# Mutating an antibody Fv against a Chloroflexota phage protein

The target is a phage protein from Chloroflexota: MSDQLDETLKEKYKDISFDRFVKQWQYDAVSSAGVVHSSITMLVNMIENEEDIDLEEIKTILEIALQSNENTIKKIRFAAKFIEDQTLAKDS

The starting Fv, numbered sequentially along each chain: VH: QVQLVESGGVVVQPGGSLRLSCAASGFTFSDYSMHWVRQAPGKGLEWVSLITRKTGSAHYSDSVKGRFTISRDNSKNSLYLQMNSLRTEDTALYYCAKNFTDDGKLEGMDAWGQGTLVTVSS VL: QSVLTQPPSASGTPGQRVTISCSGSSADDVNLQINWYQHLPGTAPKLLIYSNNKRLSGVPDRFSGSKSGTSASLAISGLQSEDEADYYCAARAIPFTWVFGGGTKLTVL

This is the structural model for those sequences.
């Protein structure tokens, strides 16, 4: 199965100008990184408030954090390749 | 056999307060996360709040955060929504809903009540 | 914050197949697990599909869900007059918050 995020990113940034790419990509990357931050903050708050720990809640939070972190990494790799391809096109 | 019955919806003035109740039966109430969802006249469904199972944590939509408080009493099989600083845009039919889990994940709202109508008008 | 966009209306004739779309606005929406709810006016909403394509027990198999990228679809085959209702997609975008699409009114002609 192909990576659906990579395919979606290719379509979203198809024929985009470099200036618009930088702006939109930054927003997209900060969005998924923000979910990781919020998820970890929830876990820290649960521990600090001495709440009863529910493994179902912890599993839910961790799985969302892991998926969002994976998406953030993929967006960084996508941008690196996008910039590399722009640089190679100018030099040829 | 799962039943959820909301109550407490009345006409109130802007700035007022109101507490909604939802009585649950036909399932082990403390094992499930619970939601409030509302529908304003002529509008679609809007998620309002969730309280996780057992004594749980509370979570809110941005539109109600700071004004509404969700709570549960597992000994009474009851879910509550305390609504303060009410606004005209809070006018809606308020549903209580039971969350469904599969493989330990919160999958969706598989049982709903019939709703209780809250009208905020001067 | 994810926004789920649905067409405001759809229609079909008895016996035909109709699809209702639900489109996410963010690339991260490829990971959403989409629910589909049926809401007949004057009654409680009813969960049909969860996790993109899984039918809740008791839901007829003529209802099916699918998702590709950030776009999801509810398909109703063998359309019946009692299928006339509002249909909502919904998803969880962060651990304990939910969003609904704007809803689609399905008319059976």
């Amino acid at each position: 199965m192909s990576d659906q995020l990579d395919e979606t990113l290719k379509e979203k940034y198809k024929d985009i100008s470099f200036d618009r790419f930088v702006k939109q990509w930054q927003y997209d990357a900060v969005s998924s990184a923000g979910v990781v931050h919020s998820s970890i903050t929830m876990l820290v708050n649960m521990i600090e408030n001495e709440e009863d720990i529910d493994l179902e809640e912890i599993k839910t939070i961790l799985e969302i954090a892991l998926q969002s972190n994976e998406n953030t990494i993929k967006k960084i790799r996508f941008a690196a390749k996008f910039i590399e391809d722009q640089t190679l096109a100018k030099d040829s | 056999q799962v039943q959820l019955v909301e109550s407490g919806g009345v006409v109130v003035q802007p700035g007022g307060s109101l507490r909604l109740s939802c009585a649950a039966s036909g399932f082990t109430f403390s094992d499930y996360s619970m939601h409030w969802v509302r529908q304003a006249p002529g509008k679609g469904l809007e998620w309002v709040s969730l309280i996780t199972r057992k004594t749980g944590s509370a979570h809110y939509s941005d539109s109600v955060k700071g004004r509404f408080t969700i709570s549960r009493d597992n000994s009474k099989n009851s879910l509550y929504l305390q609504m303060n600083s009410l606004r005209t845009e809070d006018t809606a039919l308020y549903y209580c809903a039971k969350n469904f889990t599969d493989d330990g994940k919160l999958e969706g709202m598989d049982a709903w009540g019939q709703g209780t109508l809250v009208t905020v008008s001067s | 914050q994810s926004v789920l966009t649905q067409p405001p209306s759809a229609s079909g004739t008895p016996g035909q197949r109709v699809t209702i779309s639900c489109s996410g606005s963010s690339a991260d929406d490829v990971n959403l697990q989409i629910n589909w709810y049926q809401h007949l006016p004057g009654t409680a909403p009813k969960l049909l599909i969860y996790s993109n394509n899984k039918r809740l027990s008791g839901v007829p198999d003529r209802f099916s869900g699918s998702k590709s990228g950030t776009s999801a679809s509810l398909a109703i085959s063998g359309l019946q007059s009692e299928d006339e209702a509002d249909y909502y997609c919904a998803a969880r975008a962060i651990p304990f918050t939910w969003v609904f699409g704007g809803g689609t009114k399905l008319t059976v002609l």

Every structure and binding outcome here is a computed prediction, not a measurement.

## 1. VH E107V

From the model, I'd call VH E107V neutral for binding. Neither side chain holds a steady target contact from this CDR-H3 position, although VH H59 newly meets target M42. The starting design remains the template.

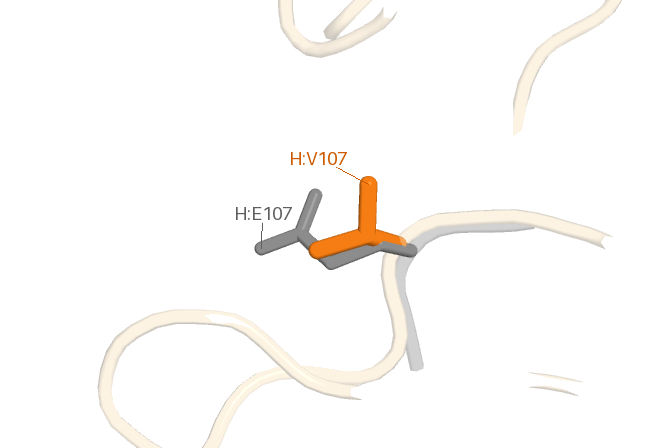
VH E107V, with the old side chain gray and the new one orange; target residues, blue in these close-ups, are too distant to appear. Here and below, any dashes link polar atoms that lie close in one sampled model; the discussion ignores those that don't recur across predictions.

## 2. VH S57R

VH S57R appears to improve predicted binding. In CDR-H2, serine only grazes target E57. Arginine forms salt bridges with target E51 and E57, hydrogen-bonds to the D52 backbone and lies against M46. Its reach and charge probably suit this acidic patch, outweighing losses elsewhere, including the VH R53 bridge to target E56. This becomes the template.

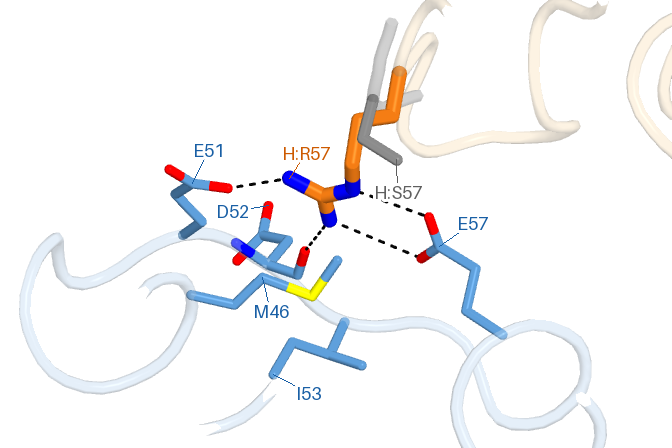
VH S57R with target M46, E51, D52, I53 and E57.

## 3. VH N99I

For VH N99I, the computed verdict is neutral. This CDR-H3 asparagine just brushes target E56, and isoleucine makes no lasting contact. Target E56 trades a hydrogen bond from VH S33 for a salt bridge from VH R53, perhaps an even exchange. The template stays.

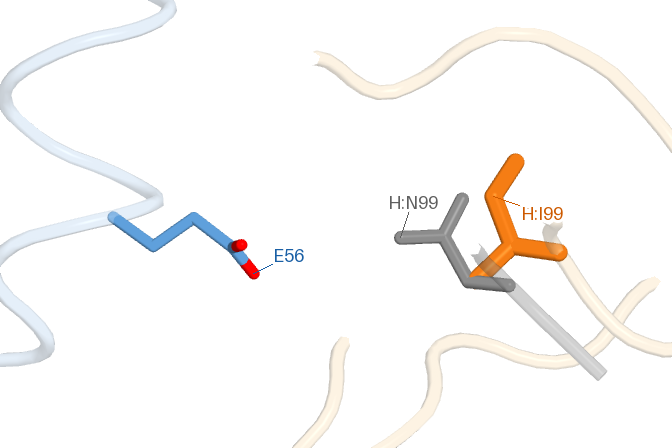
VH N99I beside target E56.

## 4. VH N99W

Following VH N99W, the target is expected to be bound less well than by the template. Tryptophan finds no steady partner, while VH S33, R53 and T55 each lose contacts. Since isoleucine is tolerated, I suspect the larger ring disturbs the neighboring loops.

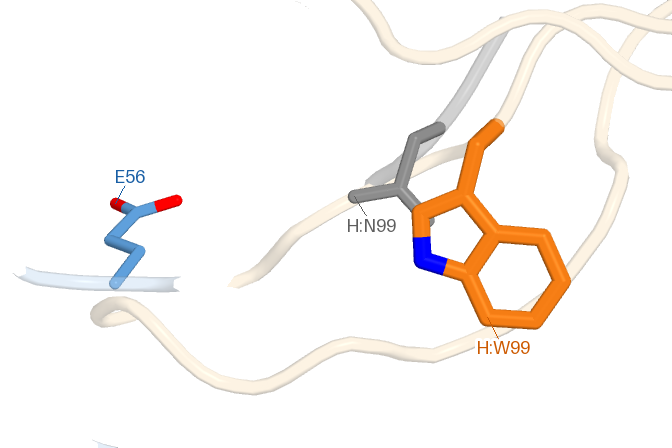
VH N99W beside target E56.

## 5. VH E107V with R57 present

Introducing VH E107V into the current template increases its predicted affinity. Valine still makes no steady contact, but VH R53 regains its bridge to target E56, and VH T101 and K105 settle against target E56 and K59. The effect looks indirect and, given design 1, dependent on context. V107 is carried forward.

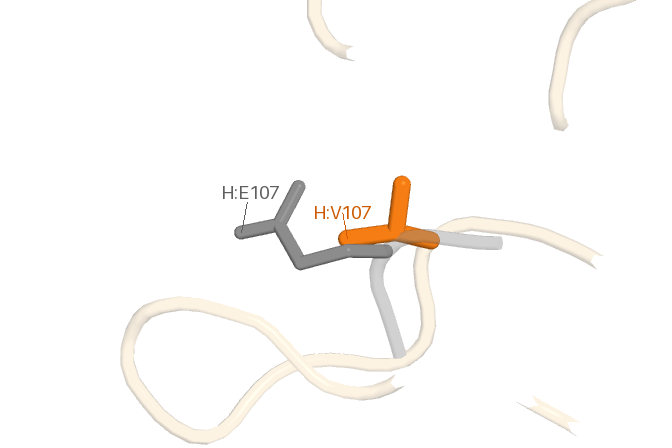
VH E107V, with no target residue near enough to draw.

## 6. VL N31T

I'd call VL N31T a predicted loser for binding. In CDR-L1, threonine keeps asparagine's contact with target Q67 but drops the hydrogen bond to target N71, probably because its hydroxyl cannot reach as far as the amide. The template keeps N31.

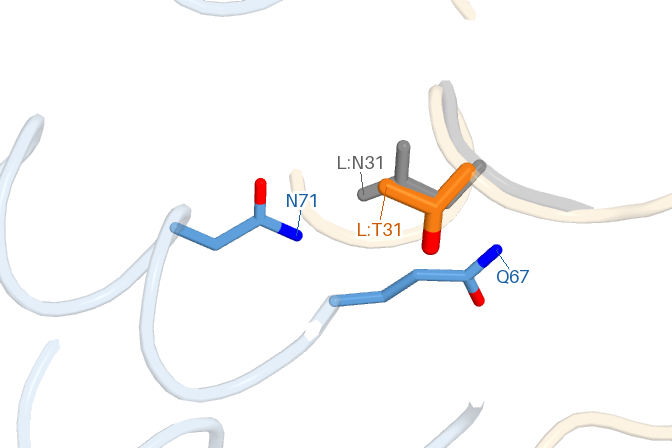
VL N31T with target Q67 and N71.

## 7. VL D28Y

VL D28Y appears to impair binding in the model. The CDR-L1 aspartate hydrogen-bonds to target N71 and pairs with K75; tyrosine, bulky and uncharged, does neither. The pose shifts and VL V30 leaves target Q4 and L5, suggesting that the aspartate anchors this loop.

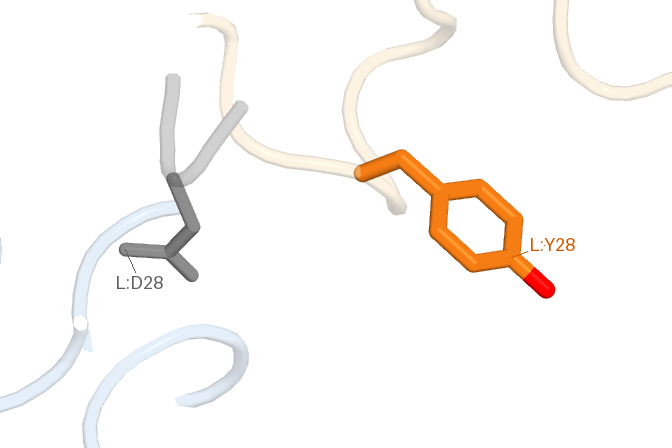
VL D28Y, with the old binder laid onto the new pose and no target residue close enough to show.

## 8. VH R53K

The prediction for VH R53K is unfavorable. From CDR-H2, arginine bridges both target D54 and E56, whereas lysine holds only E56. The charge is the same, so the broad guanidinium group's ability to span neighboring carboxylates probably matters.

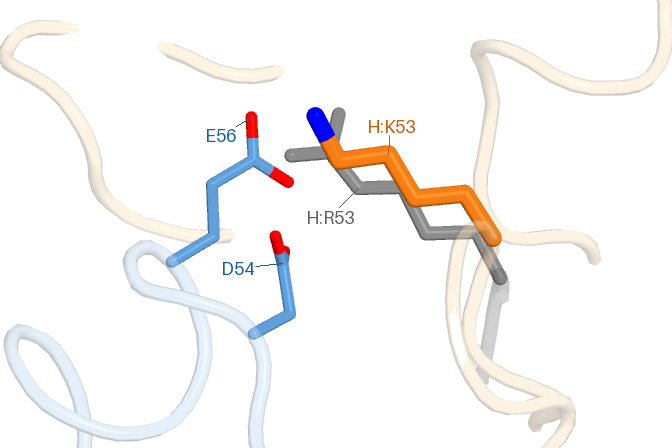
VH R53K with target D54 and E56.

## 9. VL I94L

With VL I94L, the target should be bound better than by the template, according to the model. In the template, this CDR-L3 isoleucine only skims target I64. Leucine, branching farther from the backbone, reaches target V35 and restores a hydrophobic contact lost in design 2, which likely explains the gain. L94 joins the template.

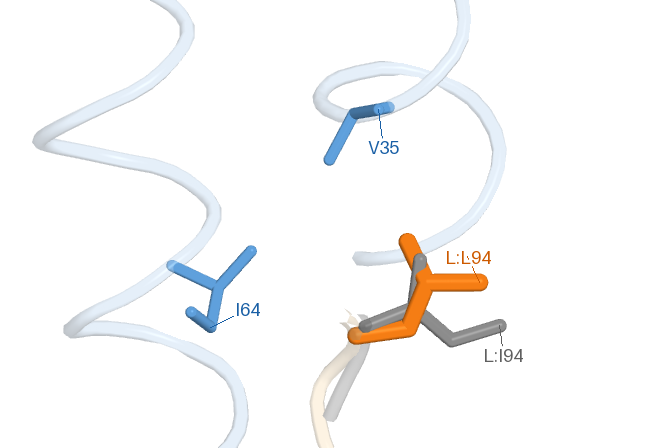
VL I94L with target V35 and I64.

## 10. VL F96W

Introducing VL F96W sharply decreases predicted affinity. Tryptophan touches the same target residues from CDR-L3 as phenylalanine: M42, E57, T60 and I61. VH L106 does lose its packing against target T60, hinting at crowding, but the contacts alone don't explain so large a drop.

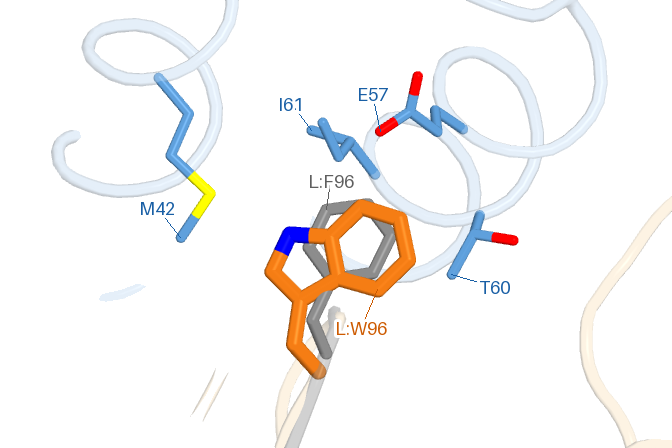
VL F96W among target M42, E57, T60 and I61.

## 11. VL F96L

I'd call VL F96L a loser for predicted binding. Leucine retains target E57, T60 and I61 but falls short of M42, and the VH T55 contacts rearrange. Taken with tryptophan, this suggests a site closely sized to phenylalanine, which the template keeps.

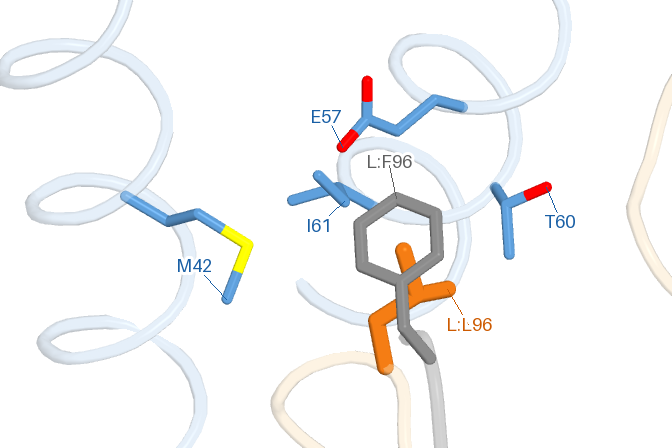
VL F96L among target M42, E57, T60 and I61.

## 12. VL P95R

VL P95R appears to impair predicted binding severely. The CDR-L3 proline nestles against target M42, I61 and I64. The arginine variant cannot be placed reliably, so its contacts are unknown. A long, charged side chain probably suits this hydrophobic surface poorly, and the loop may need proline's rigidity.

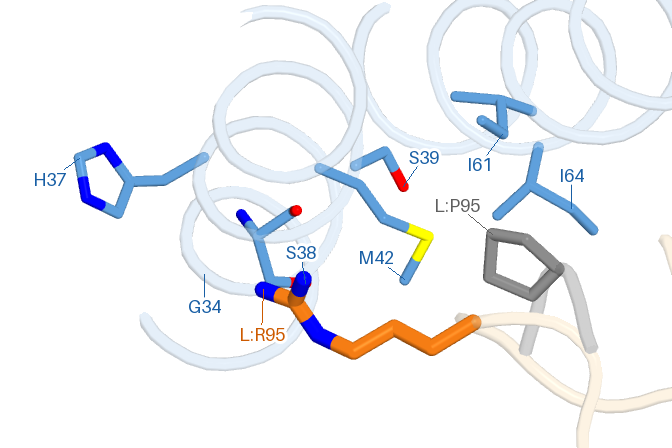
VL P95R laid onto the earlier design's pose, near target residues including S39, M42, I61 and I64.

## 13. VH T55A

VH T55A comes out neutral in the prediction. This CDR-H2 threonine rests against target D52, I53 and E57 and hydrogen-bonds to E57. Alanine gives all that up, but VH T52 picks up a hydrogen bond to target E57, which may compensate. The template is unchanged.

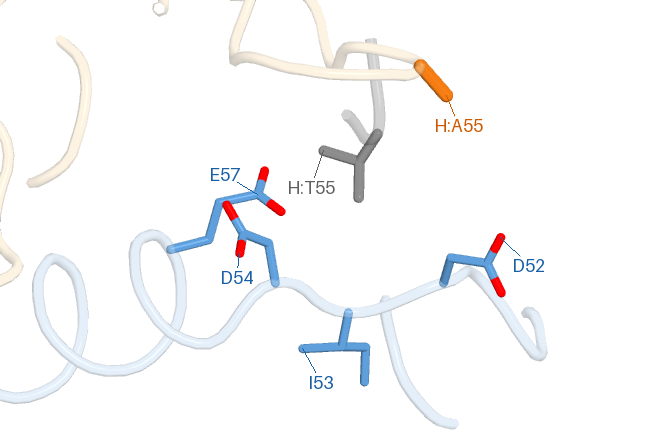
VH T55A with target D52, I53, D54 and E57.

## 14. VH T55E

Following VH T55E, the target is predicted to be bound about as well as by the template. Glutamate makes no steady contact, so its charge may stay clear of the acidic loop, and VH T52 again bonds to target E57. Threonine looks dispensable, though it stays in the template.

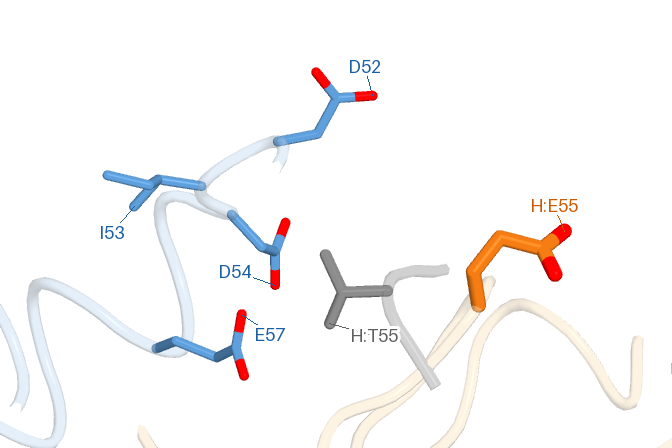
VH T55E with target D52, I53, D54 and E57.

## 15. VH R53P

Introducing VH R53P lowers computed affinity. Proline abandons the salt bridges to target D54 and E56, and VH T101 also loses hold of E56. As with lysine, the likely cost is leaving these carboxylates less fully paired.

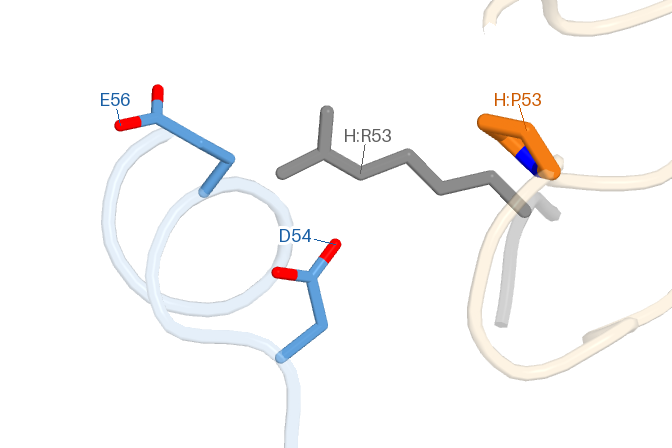
VH R53P with target D54 and E56.

## 16. VL R92N

I'd expect VL R92N to be a loser for binding. The CDR-L3 arginine lies along target T60 and bridges to E63; the short, neutral asparagine only grazes target T60 and I64. VH D103 gains a bridge to target K59 but now sits near E63, where repulsion may add to the cost.

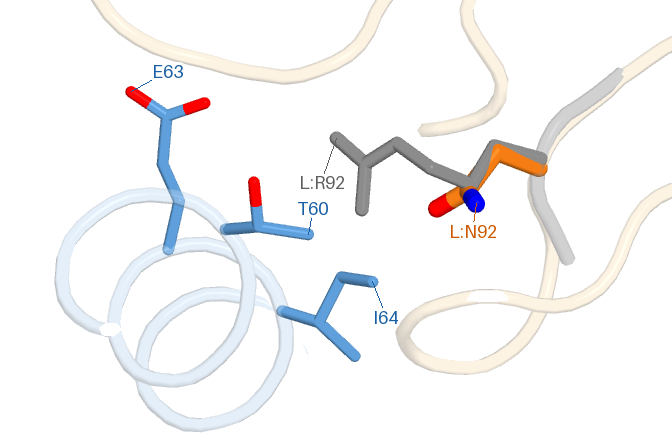
VL R92N with target T60, E63 and I64.

## 17. VH S33D

VH S33D appears to weaken modeled binding. The CDR-H1 serine sits at the edge of contact with target E56. Aspartate finds no target partner, and VH R53 loses its bridge to E56, plausibly because another negative charge disrupts that pairing.

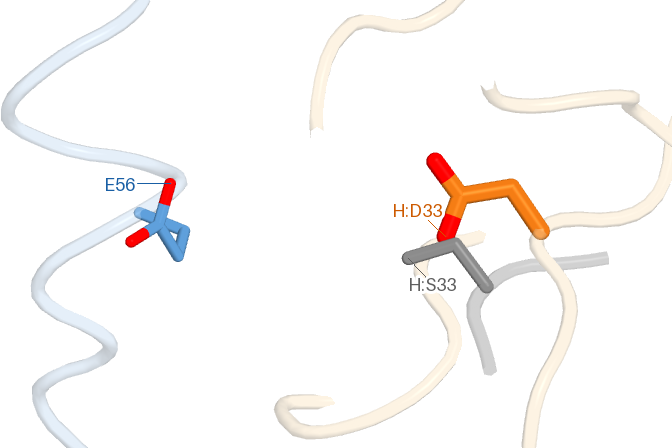
VH S33D beside target E56.

## 18. VL F96E

The computed call on VL F96E is strongly unfavorable. Glutamate loses phenylalanine's contacts with target M42, T60 and I61 and puts a like charge beside target E57. VH T55 and R57 lose contacts too. Lost hydrophobic packing and repulsion probably compound each other.

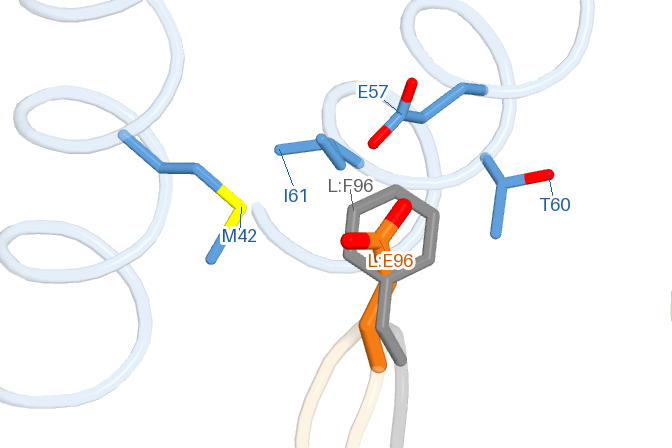
VL F96E among target M42, E57, T60 and I61.

## What the target wants

The best design is the template from design 9, carrying VH S57R, VH E107V and VL I94L. It is predicted to bind far better than the start, with moderate confidence in the modeled interface.

Its sequence: VH: QVQLVESGGVVVQPGGSLRLSCAASGFTFSDYSMHWVRQAPGKGLEWVSLITRKTGRAHYSDSVKGRFTISRDNSKNSLYLQMNSLRTEDTALYYCAKNFTDDGKLVGMDAWGQGTLVTVSS VL: QSVLTQPPSASGTPGQRVTISCSGSSADDVNLQINWYQHLPGTAPKLLIYSNNKRLSGVPDRFSGSKSGTSASLAISGLQSEDEADYYCAARALPFTWVFGGGTKLTVL

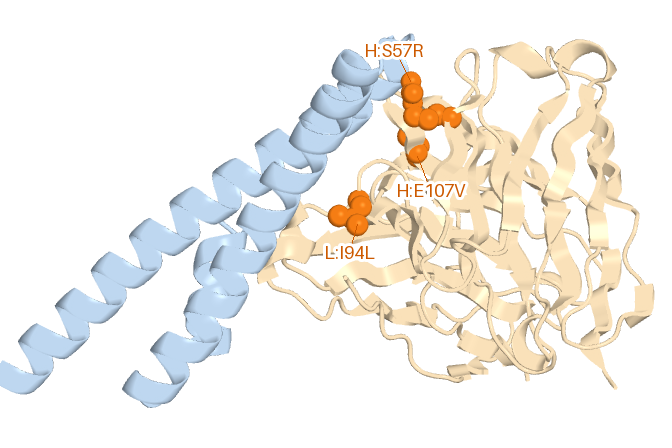
The final complex, with the target pale blue, the binder pale orange and the mutated side chains as orange spheres.

The predictions favor arginines facing the target's acidic residues: VH R57 for E51 and E57, VH R53 for D54 and E56, and VL R92 for E63. Lysine does not replace arginine at VH 53.

On the helical surface around target V35, M42, I61 and I64, they favor closely fitted hydrophobic side chains: VL L94, P95 and F96. Target N71 and K75 are best served by the polar VL N31 and the acidic VL D28. VH 55 tolerates change, and valine at VH 107 helps with R57 present, apparently indirectly.

The models argue most strongly against arginine at VL 95 and glutamate or tryptophan at VL 96. They also disfavor shrinking VL 96 to leucine, adding an acid at VH 33 and placing a bulky ring at VH 99.